Designing a minibinder for a TPR domain protein from Acaryochloris marina

A tyrosine at the very end of a helix, one residue short of the chain's terminus, marks this site on the target, a TPR domain protein from Acaryochloris marina.

Target sequence: MSGCAVLTLAVCDAPSSVASTQSIEITEQIQSNISEYDLFNRALRKYEQGDYKGAIADFDQAIALNPQNVMAYIHRGFTYDDMKEYSKAIADFDRAIALNPELPAAYGGRSATYFSLDNTSQAKQDLETAAKLLKEQGEQAKYQAMLDILDYL

Starting binder, 68 residues: SRLRRRMLKNIKAYIYFLFLGAGFFDADDDEDVEEMRKIFKETMEAYEAAAAAAGDDDDDDEEEEEEE

All structures and outcomes here are computational estimates, and none has been measured.

The binder's first helix lies across target F78, A112, F115 and M146. Its second follows the target's last helix past D148 and I149 to that tyrosine, Y152. Each variant is made from the template, meaning the best design so far, beginning with the starting binder.

1. What happens with I15T/R37K/M44R?

Result: The variant scores far below the template and has no reliable modelled placement. In the template, binder I15 rests among target G108, A112, F115, L127 and I149, while R37 pairs with target D148 and M44 meets target Y152. Polar threonine probably suits the nonpolar patch poorly, though any of the replacements could contribute.

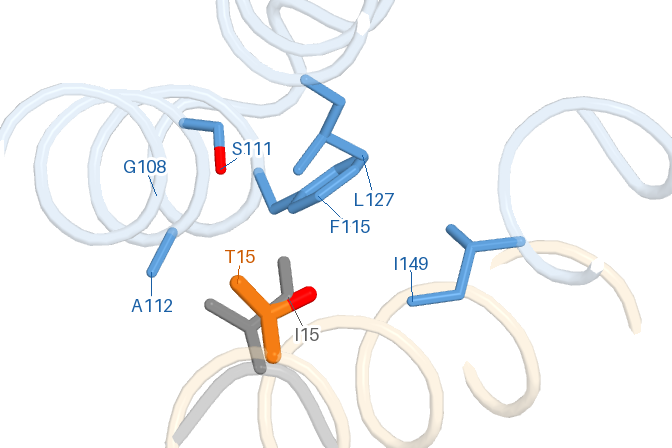
I15T beside target A112, F115, L127 and I149, with the old side chain gray, the new one orange and target residues blue. These views use one predicted model apiece and draw its polar contacts as dashes; the text goes by what most predictions agree on, which may be fewer bonds.

2. How does D28W/F40L fare?

Result: It underperforms heavily in silico. Tryptophan in the binder's loop gives up the salt bridge to target K142. On the second helix, leucine keeps F40's contact with target Y152 but loses D148 and I149. Both the missing charge pair and the reduced packing may matter.

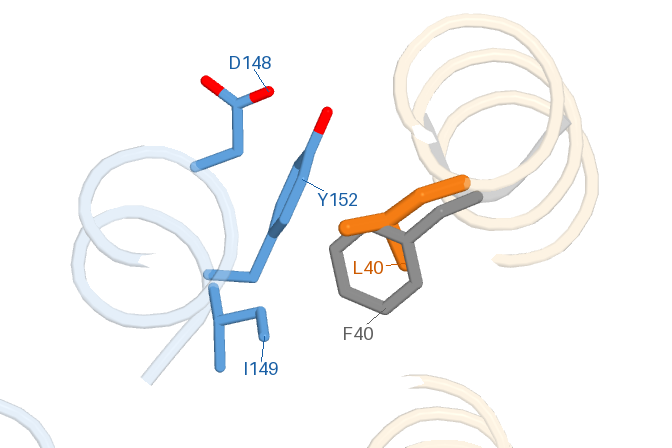
F40L with target D148, I149 and Y152.

3. What does F19W/F40I do?

Result: The pair is expected to hurt greatly. On the first helix, tryptophan keeps most of F19's partners but loses target F78. Isoleucine at 40 makes no lasting contact, and binder I11 and I15 both leave target I149, suggesting a loosened hydrophobic core.

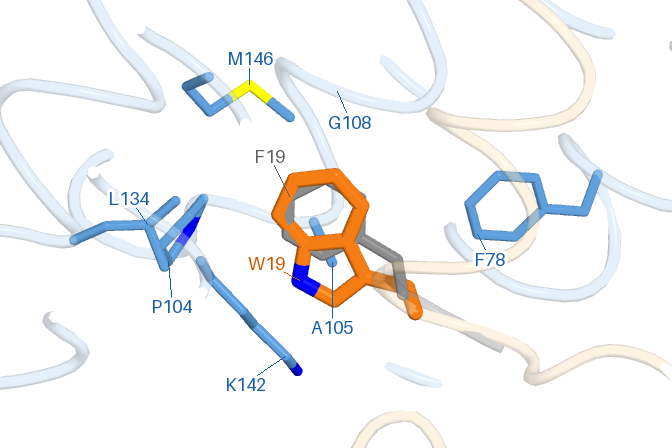
F19W among target F78, P104, A105, G108 and M146.

4. Where does L18Y/R37F land?

Result: It scores far below the template, with no dependable bound arrangement. Binder L18 normally nestles against target A145 and M146, where tyrosine may be too bulky. Phenylalanine cannot reproduce R37's salt bridge to target D148. The two effects cannot be separated.

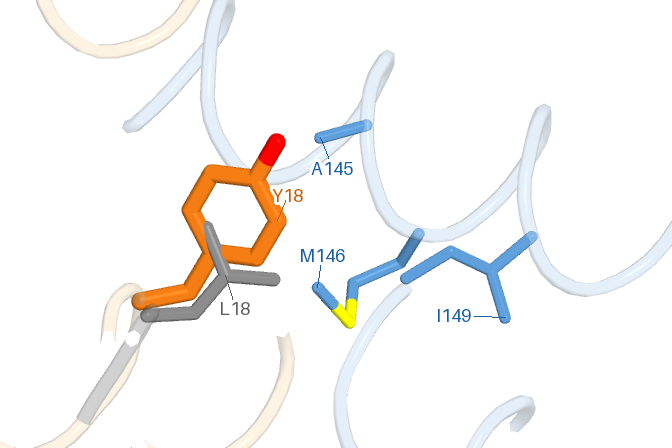
L18Y next to target A145, M146 and I149.

5. What comes of F19V/F40I/K41L?

Result: This variant underperforms by a wide margin in silico. Valine still meets target P104 and A105 but no longer reaches F78, G108 or M146. Binder I40 again lacks a steady partner, and L41 touches target D148 without lysine's salt bridge. The smaller side chains plausibly leave the interface underfilled.

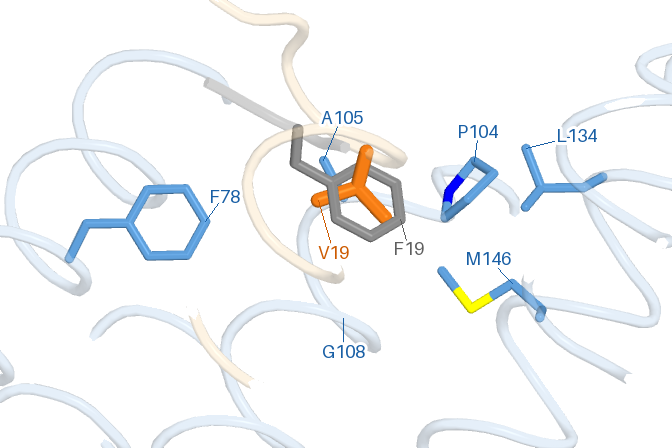
F19V with target F78, P104, A105, G108 and M146.

6. How does L8V/Y16Q compare?

Result: It scores about level with the template, which stays in place. Valine preserves the contact with target F115. Glutamine still lies against target F78 and hydrogen-bonds to D82, but loses tyrosine's bonds to target D81 and the F78 backbone. Those bonds appear dispensable here.

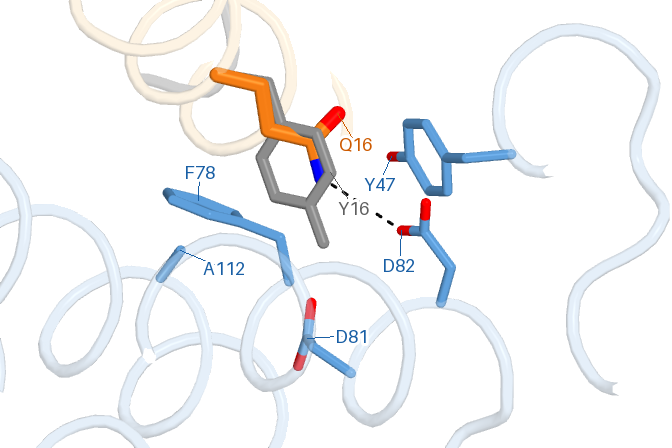
Y16Q near target F78, D81, D82 and A112.

7. What is the effect of L8I/A27P?

Result: The variant outperforms the template in silico and takes its place, carrying both replacements forward. Isoleucine meets target F115 as leucine does, and loop position 27 still only grazes target K142. Binder Y16 gains target Y47 but loses its hydrogen bonds, while binder L20 gains target I74. Proline may stiffen the loop, but the contacts offer no clear explanation.

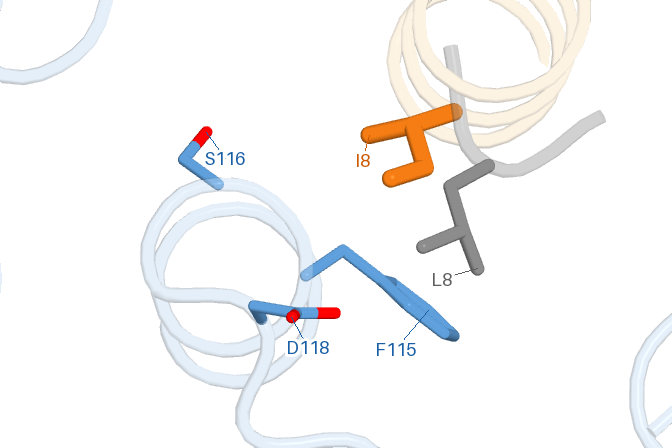
L8I beside target F115, S116 and D118.

8. How does F19V/R37H turn out?

Result: It is expected to hurt substantially. Valine touches target F78 and A105, giving up the ring's contacts with P104, G108, L134 and M146. Histidine hydrogen-bonds to target D148 in place of arginine's salt bridge and leaves Q144 and A145. Lost reach at both positions is a likely cause.

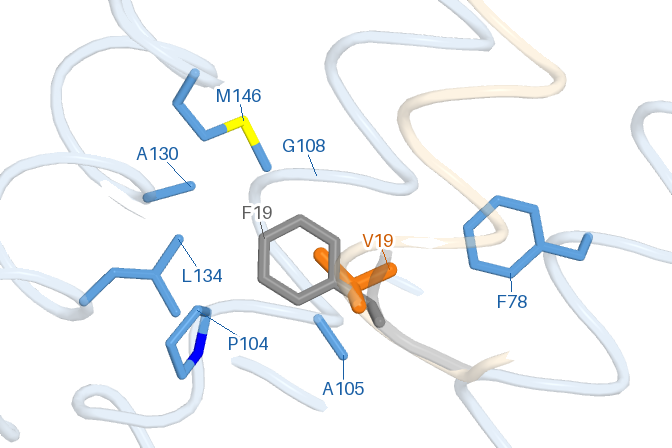
F19V amid target F78, P104, A105, L134 and M146.

9. What about Y16F/V33F/M44A?

Result: The combination scores far below the template, for reasons the contacts leave unclear. Binder F16 keeps target F78 and trades Y47 for D82 and A112. On the second helix, F33 adds target K142 to A141, and A44 still touches target Y152. Keeping or adding neighbors evidently does not ensure a better prediction.

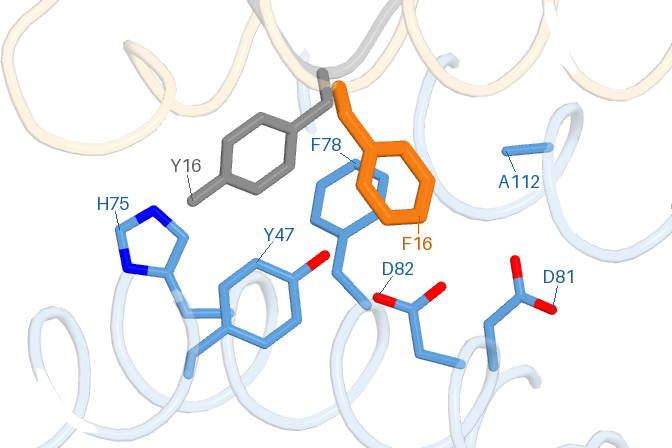
Y16F with target Y47, F78, D82 and A112.

10. What follows from K41Y/M44K?

Result: The variant underperforms in silico. Tyrosine loses K41's contact with target D148, removing a positive charge beside that acid. Lysine at 44 stays against target Y152, but binder E48 leaves it. Either a poorer charge match or altered packing around the target tyrosine could be responsible.

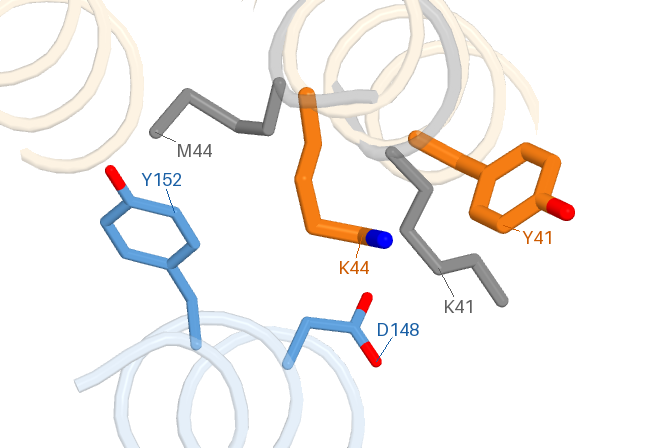
K41Y/M44K alongside target D148 and Y152.

11. How does Y16M/K41M perform?

Result: It scores below the template. Binder M16 keeps target F78 but not Y47, while M41 touches target D148 and Y152 with no charge to offer. Binder L20 also shifts from target I74 and H75 to Y47. As in the preceding variant, losing the lysine may contribute, though neither isolates it.

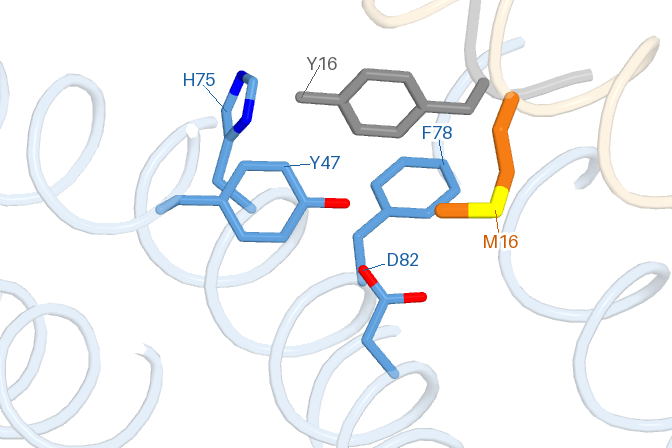
Y16M near target Y47, H75, F78 and D82.

12. What happens with M7Q/Y16S?

Result: The prediction is essentially unchanged, and the template is kept. Neither methionine nor glutamine at binder position 7 engages the target steadily. Serine only brushes target Y47 and F78, while binder L20 picks up Y47. A large ring at position 16 therefore seems optional.

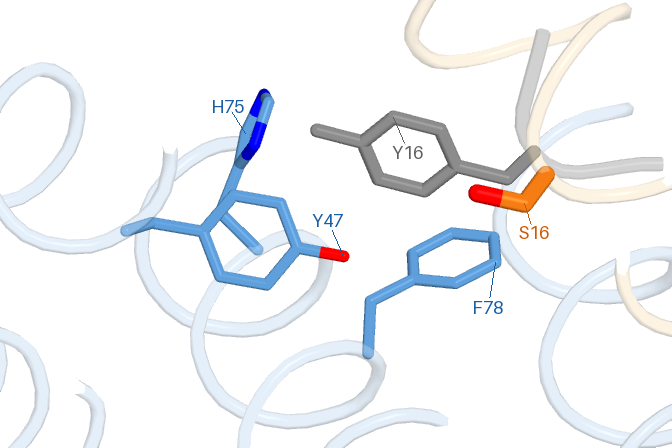
Y16S beside target Y47, H75 and F78.

13. And with M7R/Y16S/E48R?

Result: This also scores on a par with the template and is not carried forward. Both arginines lie against target Y152, with R7 hydrogen-bonding to that residue and R48 to its backbone. Binder S16 again contributes little contact, and I11 loses target I149. Gains and losses may cancel, or the new bonds may be worth little.

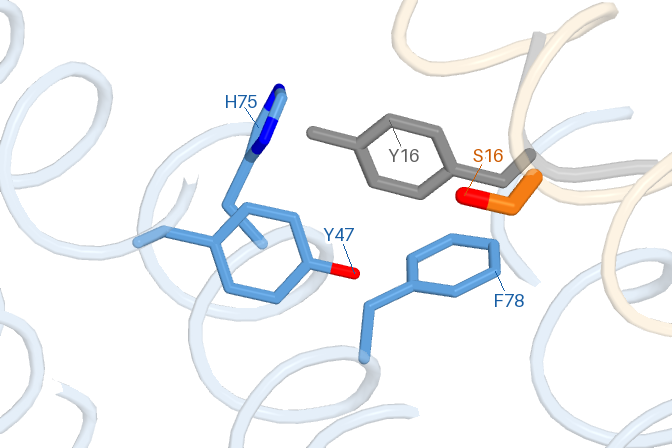
Y16S with target Y47, H75 and F78.

14. Where does Y16G/P27W stand?

Result: It falls far below the template in silico. Glycine scarcely meets target F78, while tryptophan in the loop settles against target K142. Since serine is tolerated at 16, lost bulk alone is an unlikely explanation. Glycine may destabilize the first helix, or exchanging proline for tryptophan may reshape the loop.

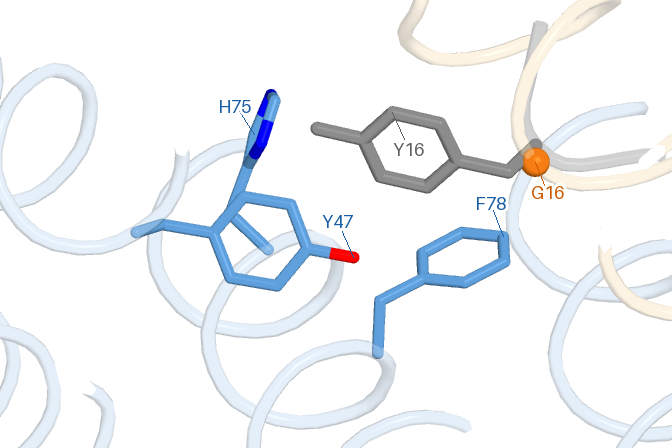
Y16G facing target Y47, H75 and F78.

15. What does I11R/L20I/F40M do?

Result: These replacements are expected to hurt badly. Binder R11 keeps target F115 but loses I149, and binder I20 loses target I74. Methionine at 40 meets target Y152 instead of D148 and I149. With binder I15 also leaving I149, poorer burial of that nonpolar target residue is a plausible cause.

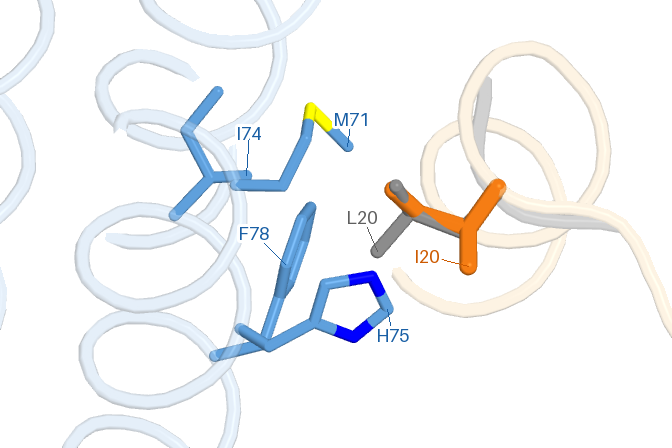
L20I among target M71, I74, H75 and F78.

16. How does I15A/D30E fare?

Result: It underperforms severely in silico. Alanine abandons target G108, A112, F115 and L127 and hardly reaches I149. Glutamate at 30 preserves the charge and makes fuller contact with target A141. The space vacated by binder I15 looks the likelier problem, consistent with the threonine variant.

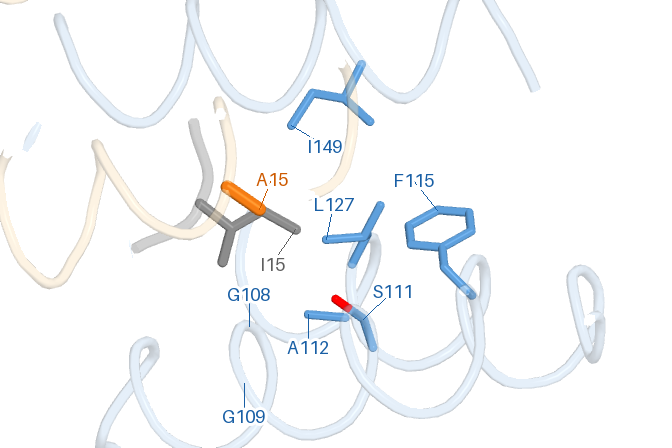
I15A surrounded by target G108, A112, F115, L127 and I149.

17. What comes of F40Q/K41R?

Result: The pair scores far below the template, and its position on the target is too uncertain to read contacts from. In the template, binder F40 covers target D148 and I149, and K41 adjoins D148. Arginine conserves the charge, so suspicion falls mainly on exchanging an aromatic ring for a polar amide.

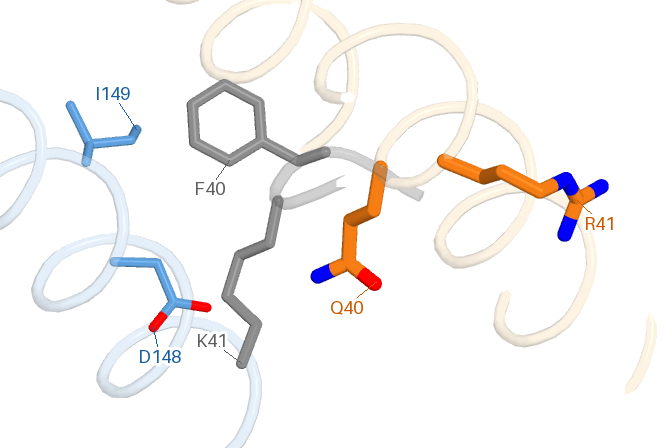
F40Q/K41R next to target D148 and I149.

18. How does I11V/Y16M compare?

Result: It is expected to hurt. Valine, one carbon smaller than isoleucine, holds target F115 but loses I149. Methionine retains tyrosine's contacts with target Y47 and F78. Shortening position 11 may be the cost, although both variants containing Y16M underperform, so methionine could share the responsibility.

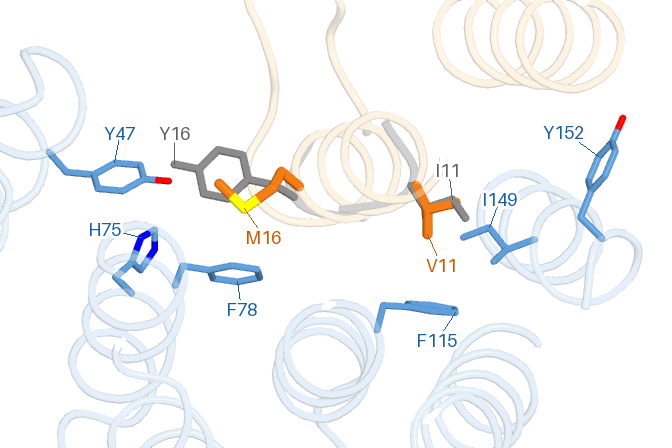
I11V/Y16M with target Y47, F78, F115 and I149.

19. What is the effect of M7E/Y14F/E48R?

Result: The variant scores above the template and succeeds it. Binder E7 now lies against target Y152 and hydrogen-bonds to it, while R48 bonds to its backbone. Binder F14 keeps target A145 and I149 without the hydroxyl bond to D148, and binder L3 gains target F115, Y152 and L153. Fuller enclosure of Y152 may outweigh the losses, which include binder R4's salt bridge to target D118 and I11's contact with target I149. No single replacement can be credited.

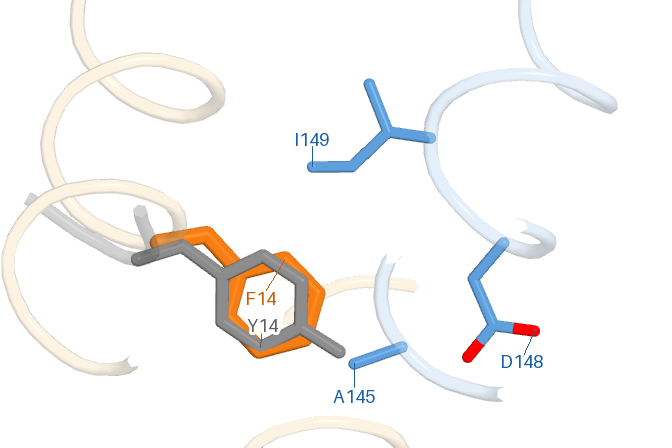
Y14F beside target A145, D148 and I149.

Which design comes out best?

Variant 19, carrying M7E/L8I/Y14F/A27P/E48R relative to the start, scores far above the starting binder, and its interface is predicted with confidence.

Final sequence: SRLRRREIKNIKAFIYFLFLGAGFFDPDDDEDVEEMRKIFKETMEAYRAAAAAAGDDDDDDEEEEEEE

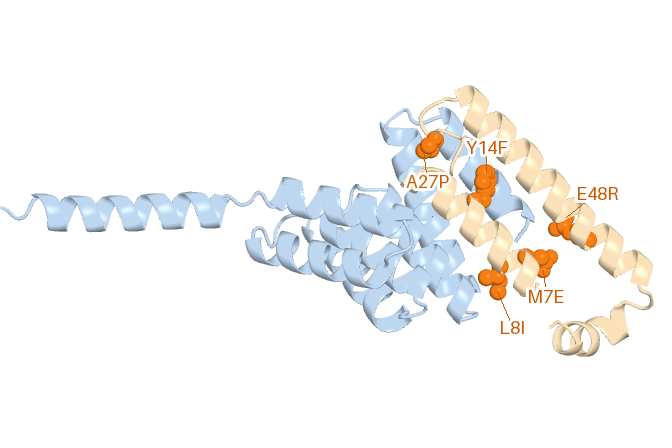
The whole final complex, with the target pale blue, the binder pale orange and side chains that differ from the start as orange spheres.

What does this target want from a binder?

The predictions favor a well-filled hydrophobic core, although each position's role is inferred from combined replacements. On the binder's first helix, that means isoleucine at 15 against target A112, F115 and L127, leucine at 18 against target A145 and M146, and phenylalanine at 19 over target P104, A105 and G108. Binder I8 and I11 cover target F115, while aromatic rings at 14 and 40 cover target I149.

Around this core, the favored design pairs binder K12 with target D81 and binder D28 with target K142, and places R37 and K41 beside target D148. It surrounds target Y152 with nonpolar L3 and M44 and hydrogen-bonding E7 and R48, and has proline at loop position 27. Position 14 can do without its hydroxyl, and position 16 accepts serine or glutamine as well as tyrosine.

The predictions disfavor variants with small or polar residues at 15, valine or tryptophan at 19, or any of the tested substitutes for F40. Variants that alter I11, L18, R37, K41 or M44, or put glycine, methionine or phenylalanine at 16, also score lower, so those choices call for caution.